# Designing a minibinder for 60S ribosomal protein L23a

The target is 60S ribosomal protein L23a: MLRLRRQPKYPRKSAPRRNKLDHYAIIKFPLTTESAMKKIEDNSTPVFIVDVKANKHQIKQAVKKLYDIDVAKVNTLIRPDGKKAYVQLAPDYDALDVANKIGII

The starting binder is: PLSREEIRAKVRARLRELRAELRGEPELERMYERIMRDLPYMSDKGAVLRLIIFRKHVEMVRAAQQ

Every structure and binding outcome here comes from computation, not experiment.

## Round 1: arginine 14 to aspartate, arginine 50 to tyrosine

Problem: The binder's Arg14 packs against the target's Ile104 and hydrogen-bonds to its backbone. Arg50 touches the target's Ile40, bonds to the Met37 backbone and forms a salt bridge with Glu41. How do these mutations affect predicted binding?

Solution: Neutral. Asp14 only grazes Ile104, while Tyr50 rests on Met37 and Ile40. Aromatic packing may offset the lost polar bonds. The starting design remains the incumbent.

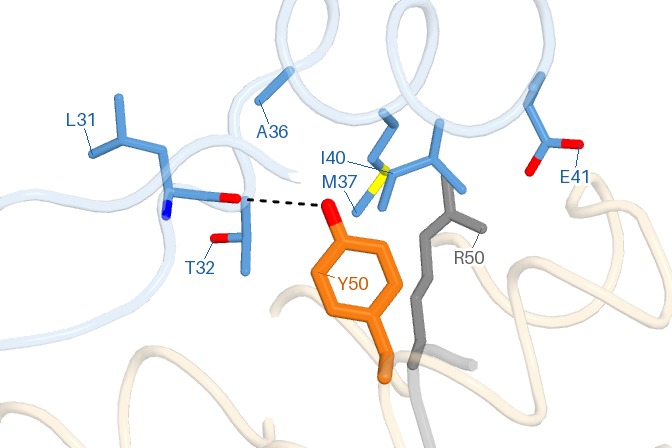
Arginine 50 to tyrosine, with the old side chain gray, the new one orange, and target residues including Met37, Ile40 and Glu41 blue. In every panel, a dashed line is a polar contact in that particular model; only those that persist from model to model count as bonds in the text.

## Round 2: isoleucine 7 to valine, glycine 46 to leucine

Problem: Ile7 brushes the target's Leu96, and Gly46 its Ile40 and Glu41. What happens to predicted binding?

Solution: It deteriorates, so the incumbent stays. Val7 grazes the target's Ile105. Leu46 packs against Ile40 and Glu41, but the binder's Ser43 loses its hydrogen bonds to Glu41, suggesting that the bulk displaces that loop.

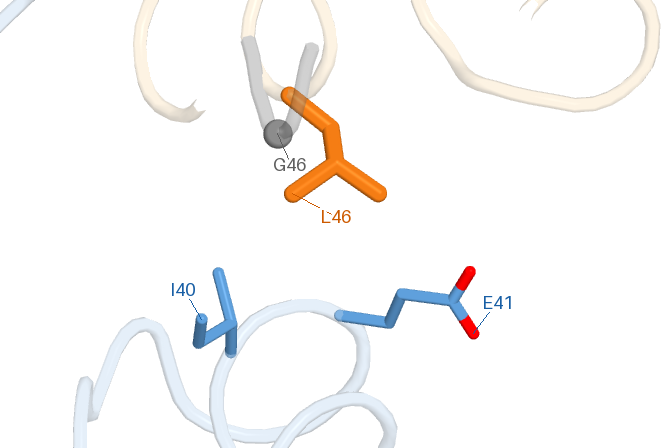
Glycine 46 to leucine, beside the target's Ile40 and Glu41.

## Round 3: arginine 50 to phenylalanine, isoleucine 52 to methionine

Problem: Arg50 contacts the target's Met37, Ile40 and Glu41, and Ile52 its Val98. Do these mutations reduce predicted binding?

Solution: No, it holds, and neither is kept. Phe50 trades polar bonds for packing on Met37 and Ile40, and Met52 reaches the target's Ile69 as well as Val98. Both sites seem to tolerate a hydrophobic replacement here.

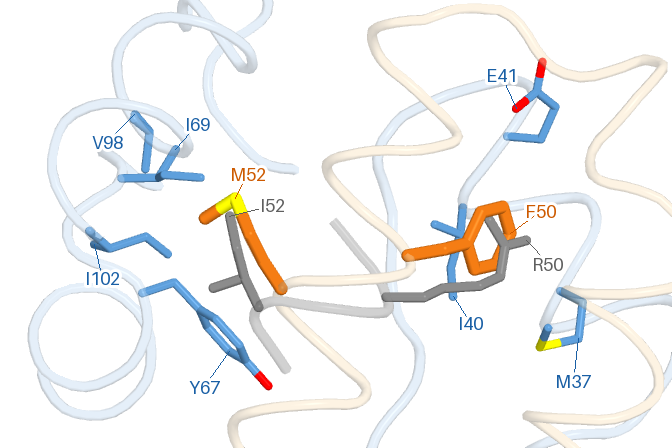
Arginine 50 to phenylalanine and isoleucine 52 to methionine, with the target's Met37, Ile40, Ile69 and Val98.

## Round 4: methionine 31 to glutamine, histidine 57 to asparagine

Problem: Met31 lies against the target's Pro30 and Thr32. His57 packs on its Pro30 and Tyr67, also hydrogen-bonding to the tyrosine. Would the mutant bind better or worse?

Solution: Worse, the prediction says, so both are dropped. Gln31 loses Pro30, and Asn57 keeps the hydrogen bond but stops packing on Tyr67. Polar amides probably cover these rings less well.

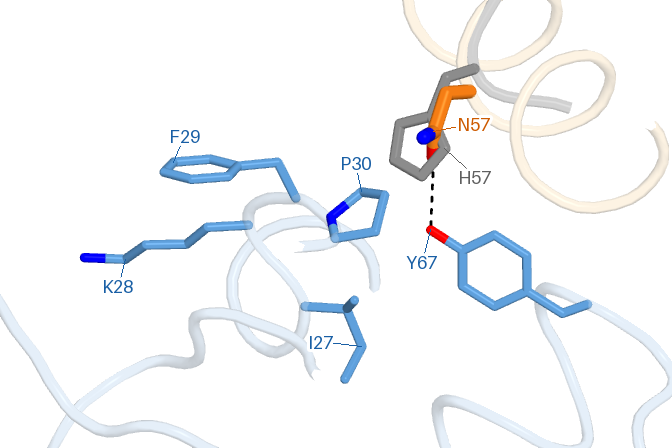
Histidine 57 to asparagine, near the target's Pro30 and Tyr67.

## Round 5: arginine 34 to lysine, lysine 45 to arginine

Problem: Arg34 barely reaches the target's Thr32, while Lys45 leans on its Leu96. What is the predicted effect on binding?

Solution: Strongly positive, and both enter the new incumbent. Lys34 packs on Thr32, bonds to its backbone and forms a salt bridge with the target's Glu34. Arg45 keeps Leu96 and pairs with the target's Asp94. The charges are unchanged, so side-chain geometry probably matters, though either mutation could be responsible.

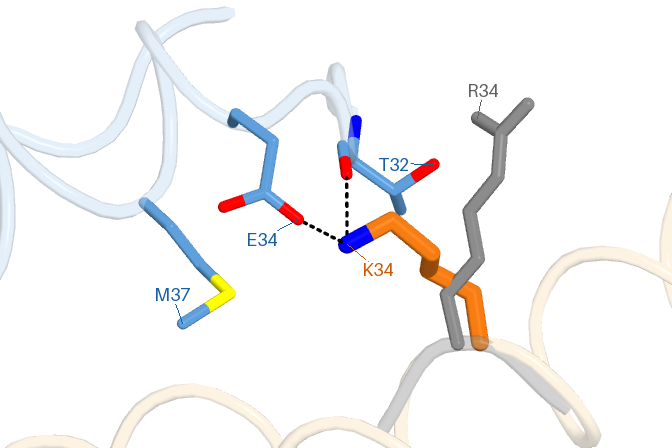
Arginine 34 to lysine, with the target's Thr32 and Glu34.

## Round 6: leucine 2 to isoleucine, lysine 34 to tyrosine

Problem: Leu2 skims the target's Ile105, and Lys34 bonds to its Thr32 and Glu34. How does predicted binding respond?

Solution: It deteriorates sharply, and the incumbent stands. Ile2 makes no lasting contact. Tyr34 merely packs on Thr32, and the binder's Arg45 loses the target's Asp94 and Leu96. The missing polar bonds are a likely cause.

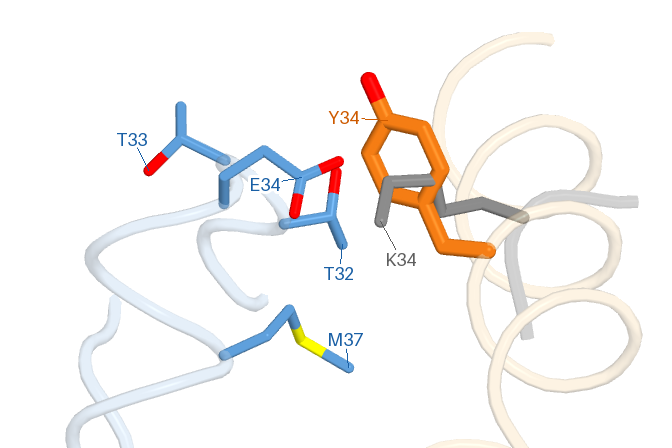
Lysine 34 to tyrosine, with the target's Thr32 and Glu34.

## Round 7: leucine 49 to arginine, methionine 60 to glutamine

Problem: Leu49 sits against the target's Pro46 and Leu89, and Met60 against its Tyr24 and Leu66. Do these mutations weaken predicted binding?

Solution: Yes, greatly, and both are discarded. The mutant has no reliable modelled placement, so its contacts are unknown. Putting charged or polar groups against hydrophobic patches is plausibly costly.

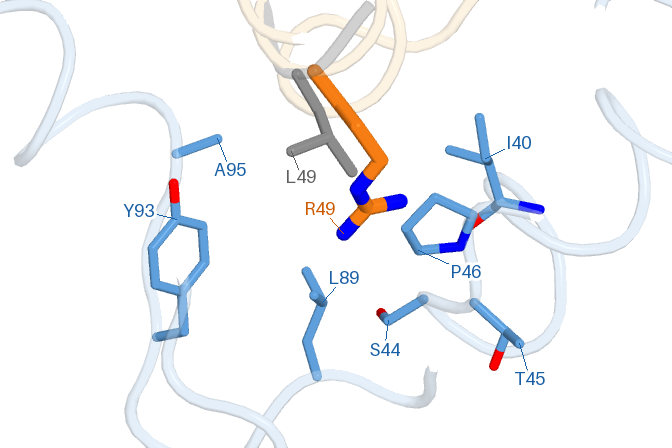
Leucine 49 to arginine, overlaid on the incumbent's pose near the target's Pro46 and Leu89.

## Round 8: lysine 10 to arginine, isoleucine 52 to methionine

Problem: Lys10 touches the target's Ile105, and Ile52 its Val98. Is the mutant expected to bind better or worse?

Solution: Neither, so the incumbent stays. Arg10 keeps Ile105, while Met52 touches Val98 and the target's Ala99. Both swaps preserve the local chemistry, which may explain the tie.

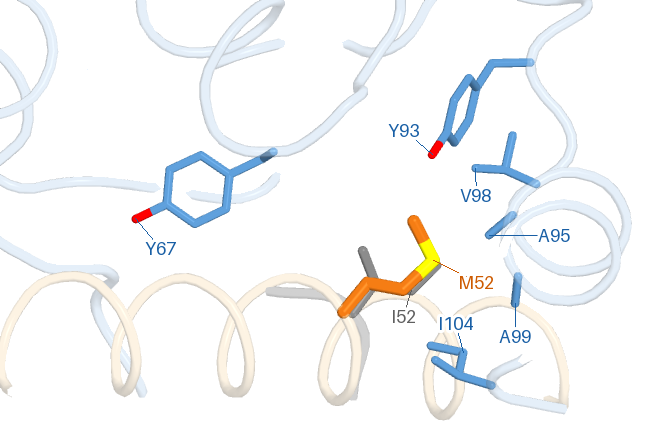
Isoleucine 52 to methionine, beside the target's Val98 and Ala99.

## Round 9: aspartate 38 to leucine, arginine 50 to tyrosine

Problem: Asp38 packs on the target's Met37, close to the like-charged Glu34. Arg50 now rests on the target's Ile40. What is the effect on predicted binding?

Solution: Strongly negative, and neither is kept. Leu38 packs on Glu34 and Met37. Tyr50 touches the target's Thr32, Met37 and Ile40 and bonds to its Leu31 backbone. However, the binder's Lys34 loses its salt bridge, so the added bulk may disturb neighboring contacts.

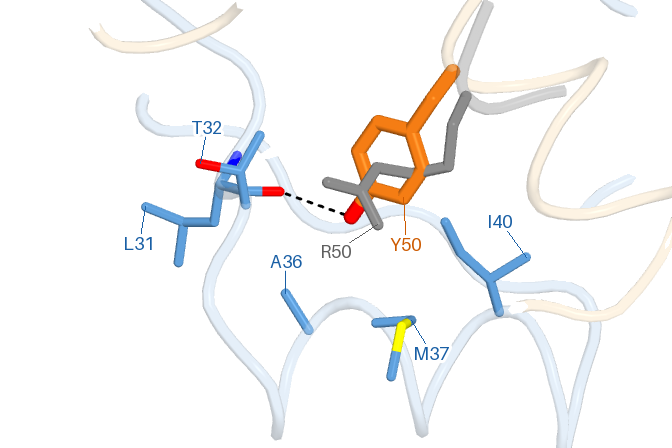
Arginine 50 to tyrosine, among the target's Leu31, Thr32, Met37 and Ile40.

## Round 10: methionine 31 to isoleucine, alanine 63 to valine

Problem: Met31 covers the target's Phe29 and Pro30, while Ala63 has no stable contact. What becomes of predicted binding?

Solution: It falls steeply, leaving the incumbent in place. Ile31 touches the target's Thr32 instead, and Val63 still makes no stable contact. Branched isoleucine may lack methionine's flexible reach.

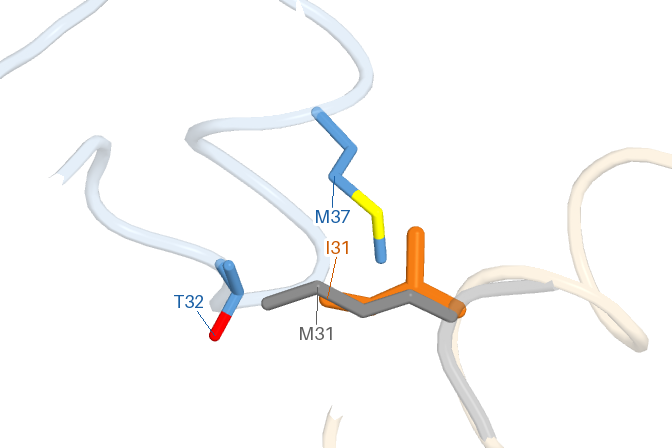
Methionine 31 to isoleucine, with the old binder overlaid on the new pose near the target's Thr32 and Met37.

## Round 11: serine 43 to lysine, arginine 50 to methionine

Problem: Ser43 hydrogen-bonds to the target's Glu41 through both backbone and side chain, and Arg50 touches its Ile40. Do these mutations reduce predicted binding?

Solution: Yes, by a lot, so both are dropped. Lys43 keeps the backbone bond but forms no salt bridge with Glu41. Met50 packs on Ile40 and the target's Met37. Losing serine's hydroxyl may contribute.

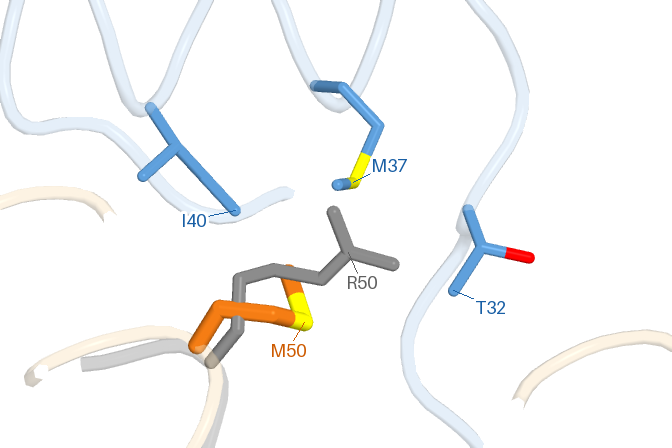
Arginine 50 to methionine, beside the target's Met37 and Ile40.

## Round 12: arginine 45 to glutamate, leucine 51 to glutamine

Problem: Arg45 pairs with the target's Asp94 and touches its Leu96, while Leu51 packs on its Ile104. Would binding be better or worse?

Solution: Much worse, by prediction, and the incumbent remains. No trustworthy pose emerges. Glu45 would presumably repel Asp94, and Gln51 would be a poorer partner for hydrophobic Ile104.

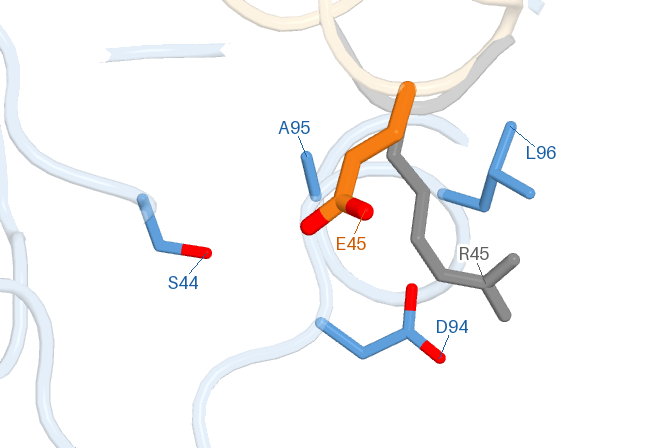
Arginine 45 to glutamate, overlaid on the incumbent's pose near the target's Asp94 and Leu96.

## Round 13: lysine 10 to arginine, lysine 34 to aspartate

Problem: Lys10 rests on the target's Ile105. Lys34 bonds to its Thr32 backbone and pairs with its Glu34. What is the predicted effect?

Solution: Positive, and both join the new incumbent. Arg10 keeps Ile105. Asp34 gives up the salt bridge but packs on and hydrogen-bonds to Thr32. The binder's Ile35 also gains Thr32, and Ile7 settles onto the target's Leu96 and Ile105. Bonding to Thr32 may matter more than the charge at position 34.

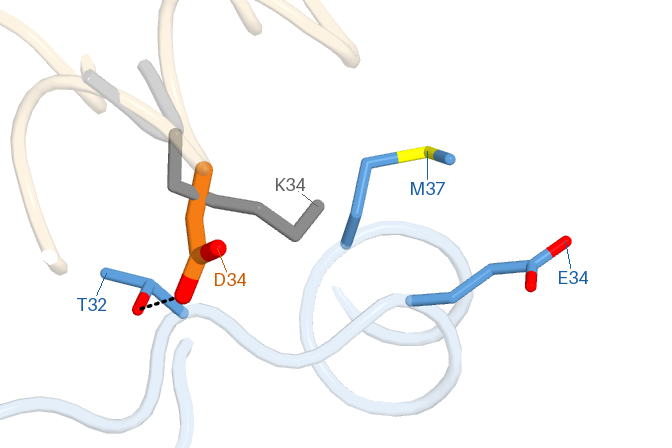
Lysine 34 to aspartate, with the target's Thr32 and Glu34.

## Round 14: aspartate 34 to leucine, glycine 46 to phenylalanine

Problem: Asp34 bonds to the target's Thr32, and Gly46 grazes its Ile40 and Glu41. What happens to predicted binding?

Solution: It deteriorates sharply, so neither is kept. Leu34 cannot make the side-chain bond and only brushes the target's Pro30 and Thr32. Phe46 packs on Ile40, but the binder's Ser43 loses its side-chain bond to Glu41, again suggesting crowding.

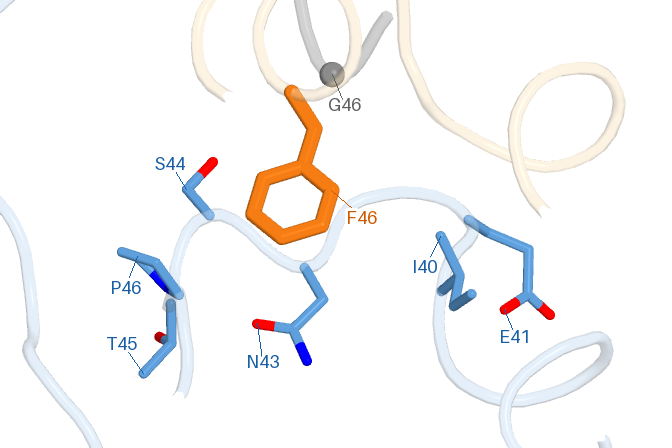
Glycine 46 to phenylalanine, near the target's Ile40 and Glu41.

## Round 15: aspartate 38 to glutamine, methionine 60 to isoleucine

Problem: Asp38 touches the target's Met37, and Met60 its Tyr24, Leu66 and Tyr67. Do these mutations lower predicted binding?

Solution: No, it stays level, and the incumbent is unchanged. Gln38 keeps Met37 and adds a bond to the target's Thr32 backbone. Ile60 retains methionine's partners, suggesting that another hydrophobic residue can serve there.

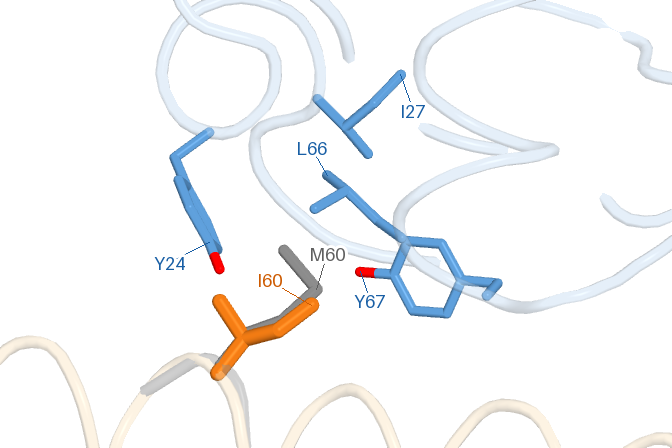
Methionine 60 to isoleucine, against the target's Tyr24, Leu66 and Tyr67.

## Round 16: aspartate 38 to glutamine, glycine 46 to alanine

Problem: Asp38 lies on the target's Met37, and Gly46 skims its Ile40 and Glu41. Should the mutant bind better or worse?

Solution: Worse, in the model, so both are dropped. Gln38 again bonds to the target's Thr32, while Ala46 still only skims its neighbors. Since Gln38 was tolerated alongside Ile60, suspicion falls on alanine's methyl group, although the contacts reveal no clear cause.

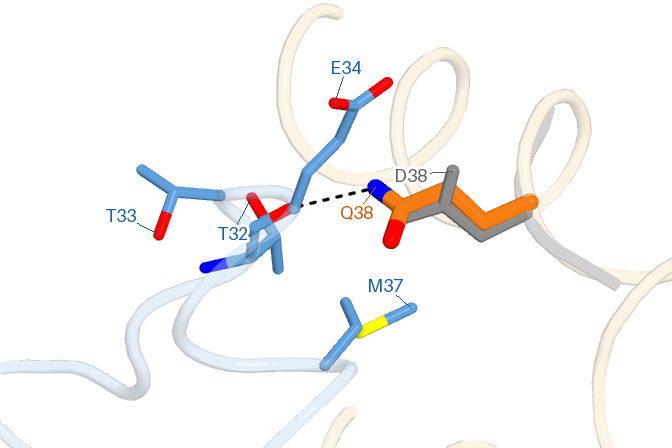
Aspartate 38 to glutamine, with the target's Thr32, Glu34 and Met37.

## Round 17: aspartate 38 to arginine, histidine 57 to glutamine

Problem: Asp38 contacts the target's Met37. His57 packs on its Phe29 and Pro30 and bonds to Tyr67. What is the predicted effect on binding?

Solution: Strongly negative, and the incumbent stays. Arg38 gains a salt bridge with the target's Glu34. Gln57 keeps Pro30 and the hydrogen bond but loses Phe29. As in round 4, an amide may substitute poorly for histidine's ring.

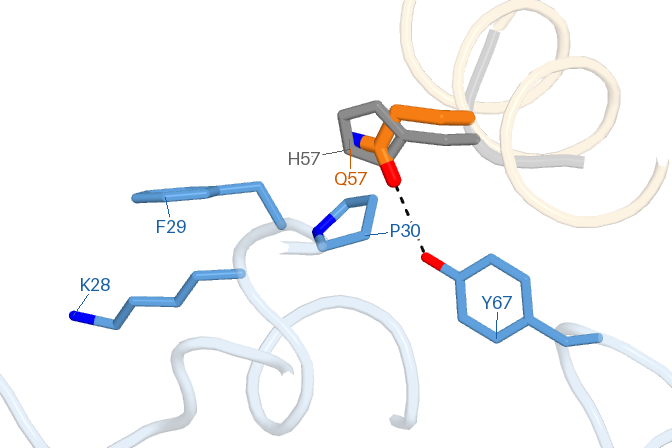
Histidine 57 to glutamine, near the target's Phe29, Pro30 and Tyr67.

## Round 18: arginine 10 to lysine, arginine 50 to tyrosine

Problem: Arg10 touches the target's Ile105. Arg50 packs on its Thr32 and Ile40 and bonds to the Leu31 backbone. How does predicted binding change?

Solution: It drops steeply, and neither is kept. Lys10 and Tyr50 preserve those contacts, with Tyr50 adding the target's Met37, yet the binder's Ile7 loses the target's Leu96 and Ile105. The binder may shift slightly, but the local contacts do not explain so large a fall.

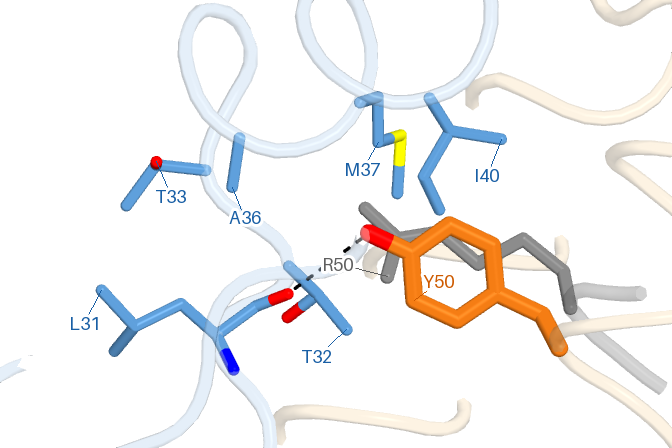
Arginine 50 to tyrosine, with the target's Leu31, Thr32, Met37 and Ile40.

## The final design

The best design comes from round 13: PLSREEIRARVRARLRELRAELRGEPELERMYEDIMRDLPYMSDRGAVLRLIIFRKHVEMVRAAQQ

It differs from the start by lysine 10 to arginine, arginine 34 to aspartate and lysine 45 to arginine. It is predicted to bind far better, with a confidently modelled interface.

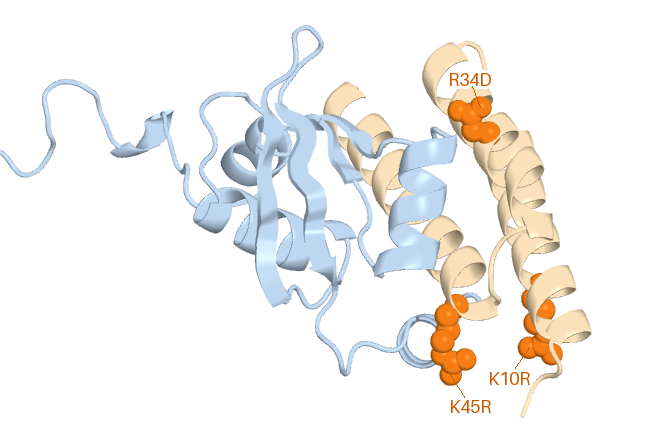
The final complex, with the target pale blue, the binder pale orange and the mutated side chains as orange spheres.

## What this target wants

Mutations came in pairs, so preferences at single positions are inferences. The predictions favor a hydrophobic face on the binder's third helix. Val48 and Ile52 cover the target's Ala95 region, Leu49 and Ile53 its Pro46 region, Leu51 its Ile104, and Met60 its Tyr24, Leu66 and Tyr67. Methionine at 52 and isoleucine at 60 appear tolerable. Beside the target's Phe29 and Pro30, the predictions prefer Met31 and the ring of His57.

They also favor well-placed polar groups: Arg45 opposite the target's Asp94, Ser43 bonding to its Glu41, and aspartate or lysine at 34 bonding to its Thr32. Arg50 is the safest choice at its site, since replacements tied only in the starting design.

The predictions argue against any side chain at 46, leucine or tyrosine at 34, leucine or arginine at 38, negative charge at 45, and polar replacements on the hydrophobic face. A new contact is a poor bargain when it comes with the loss of established ones.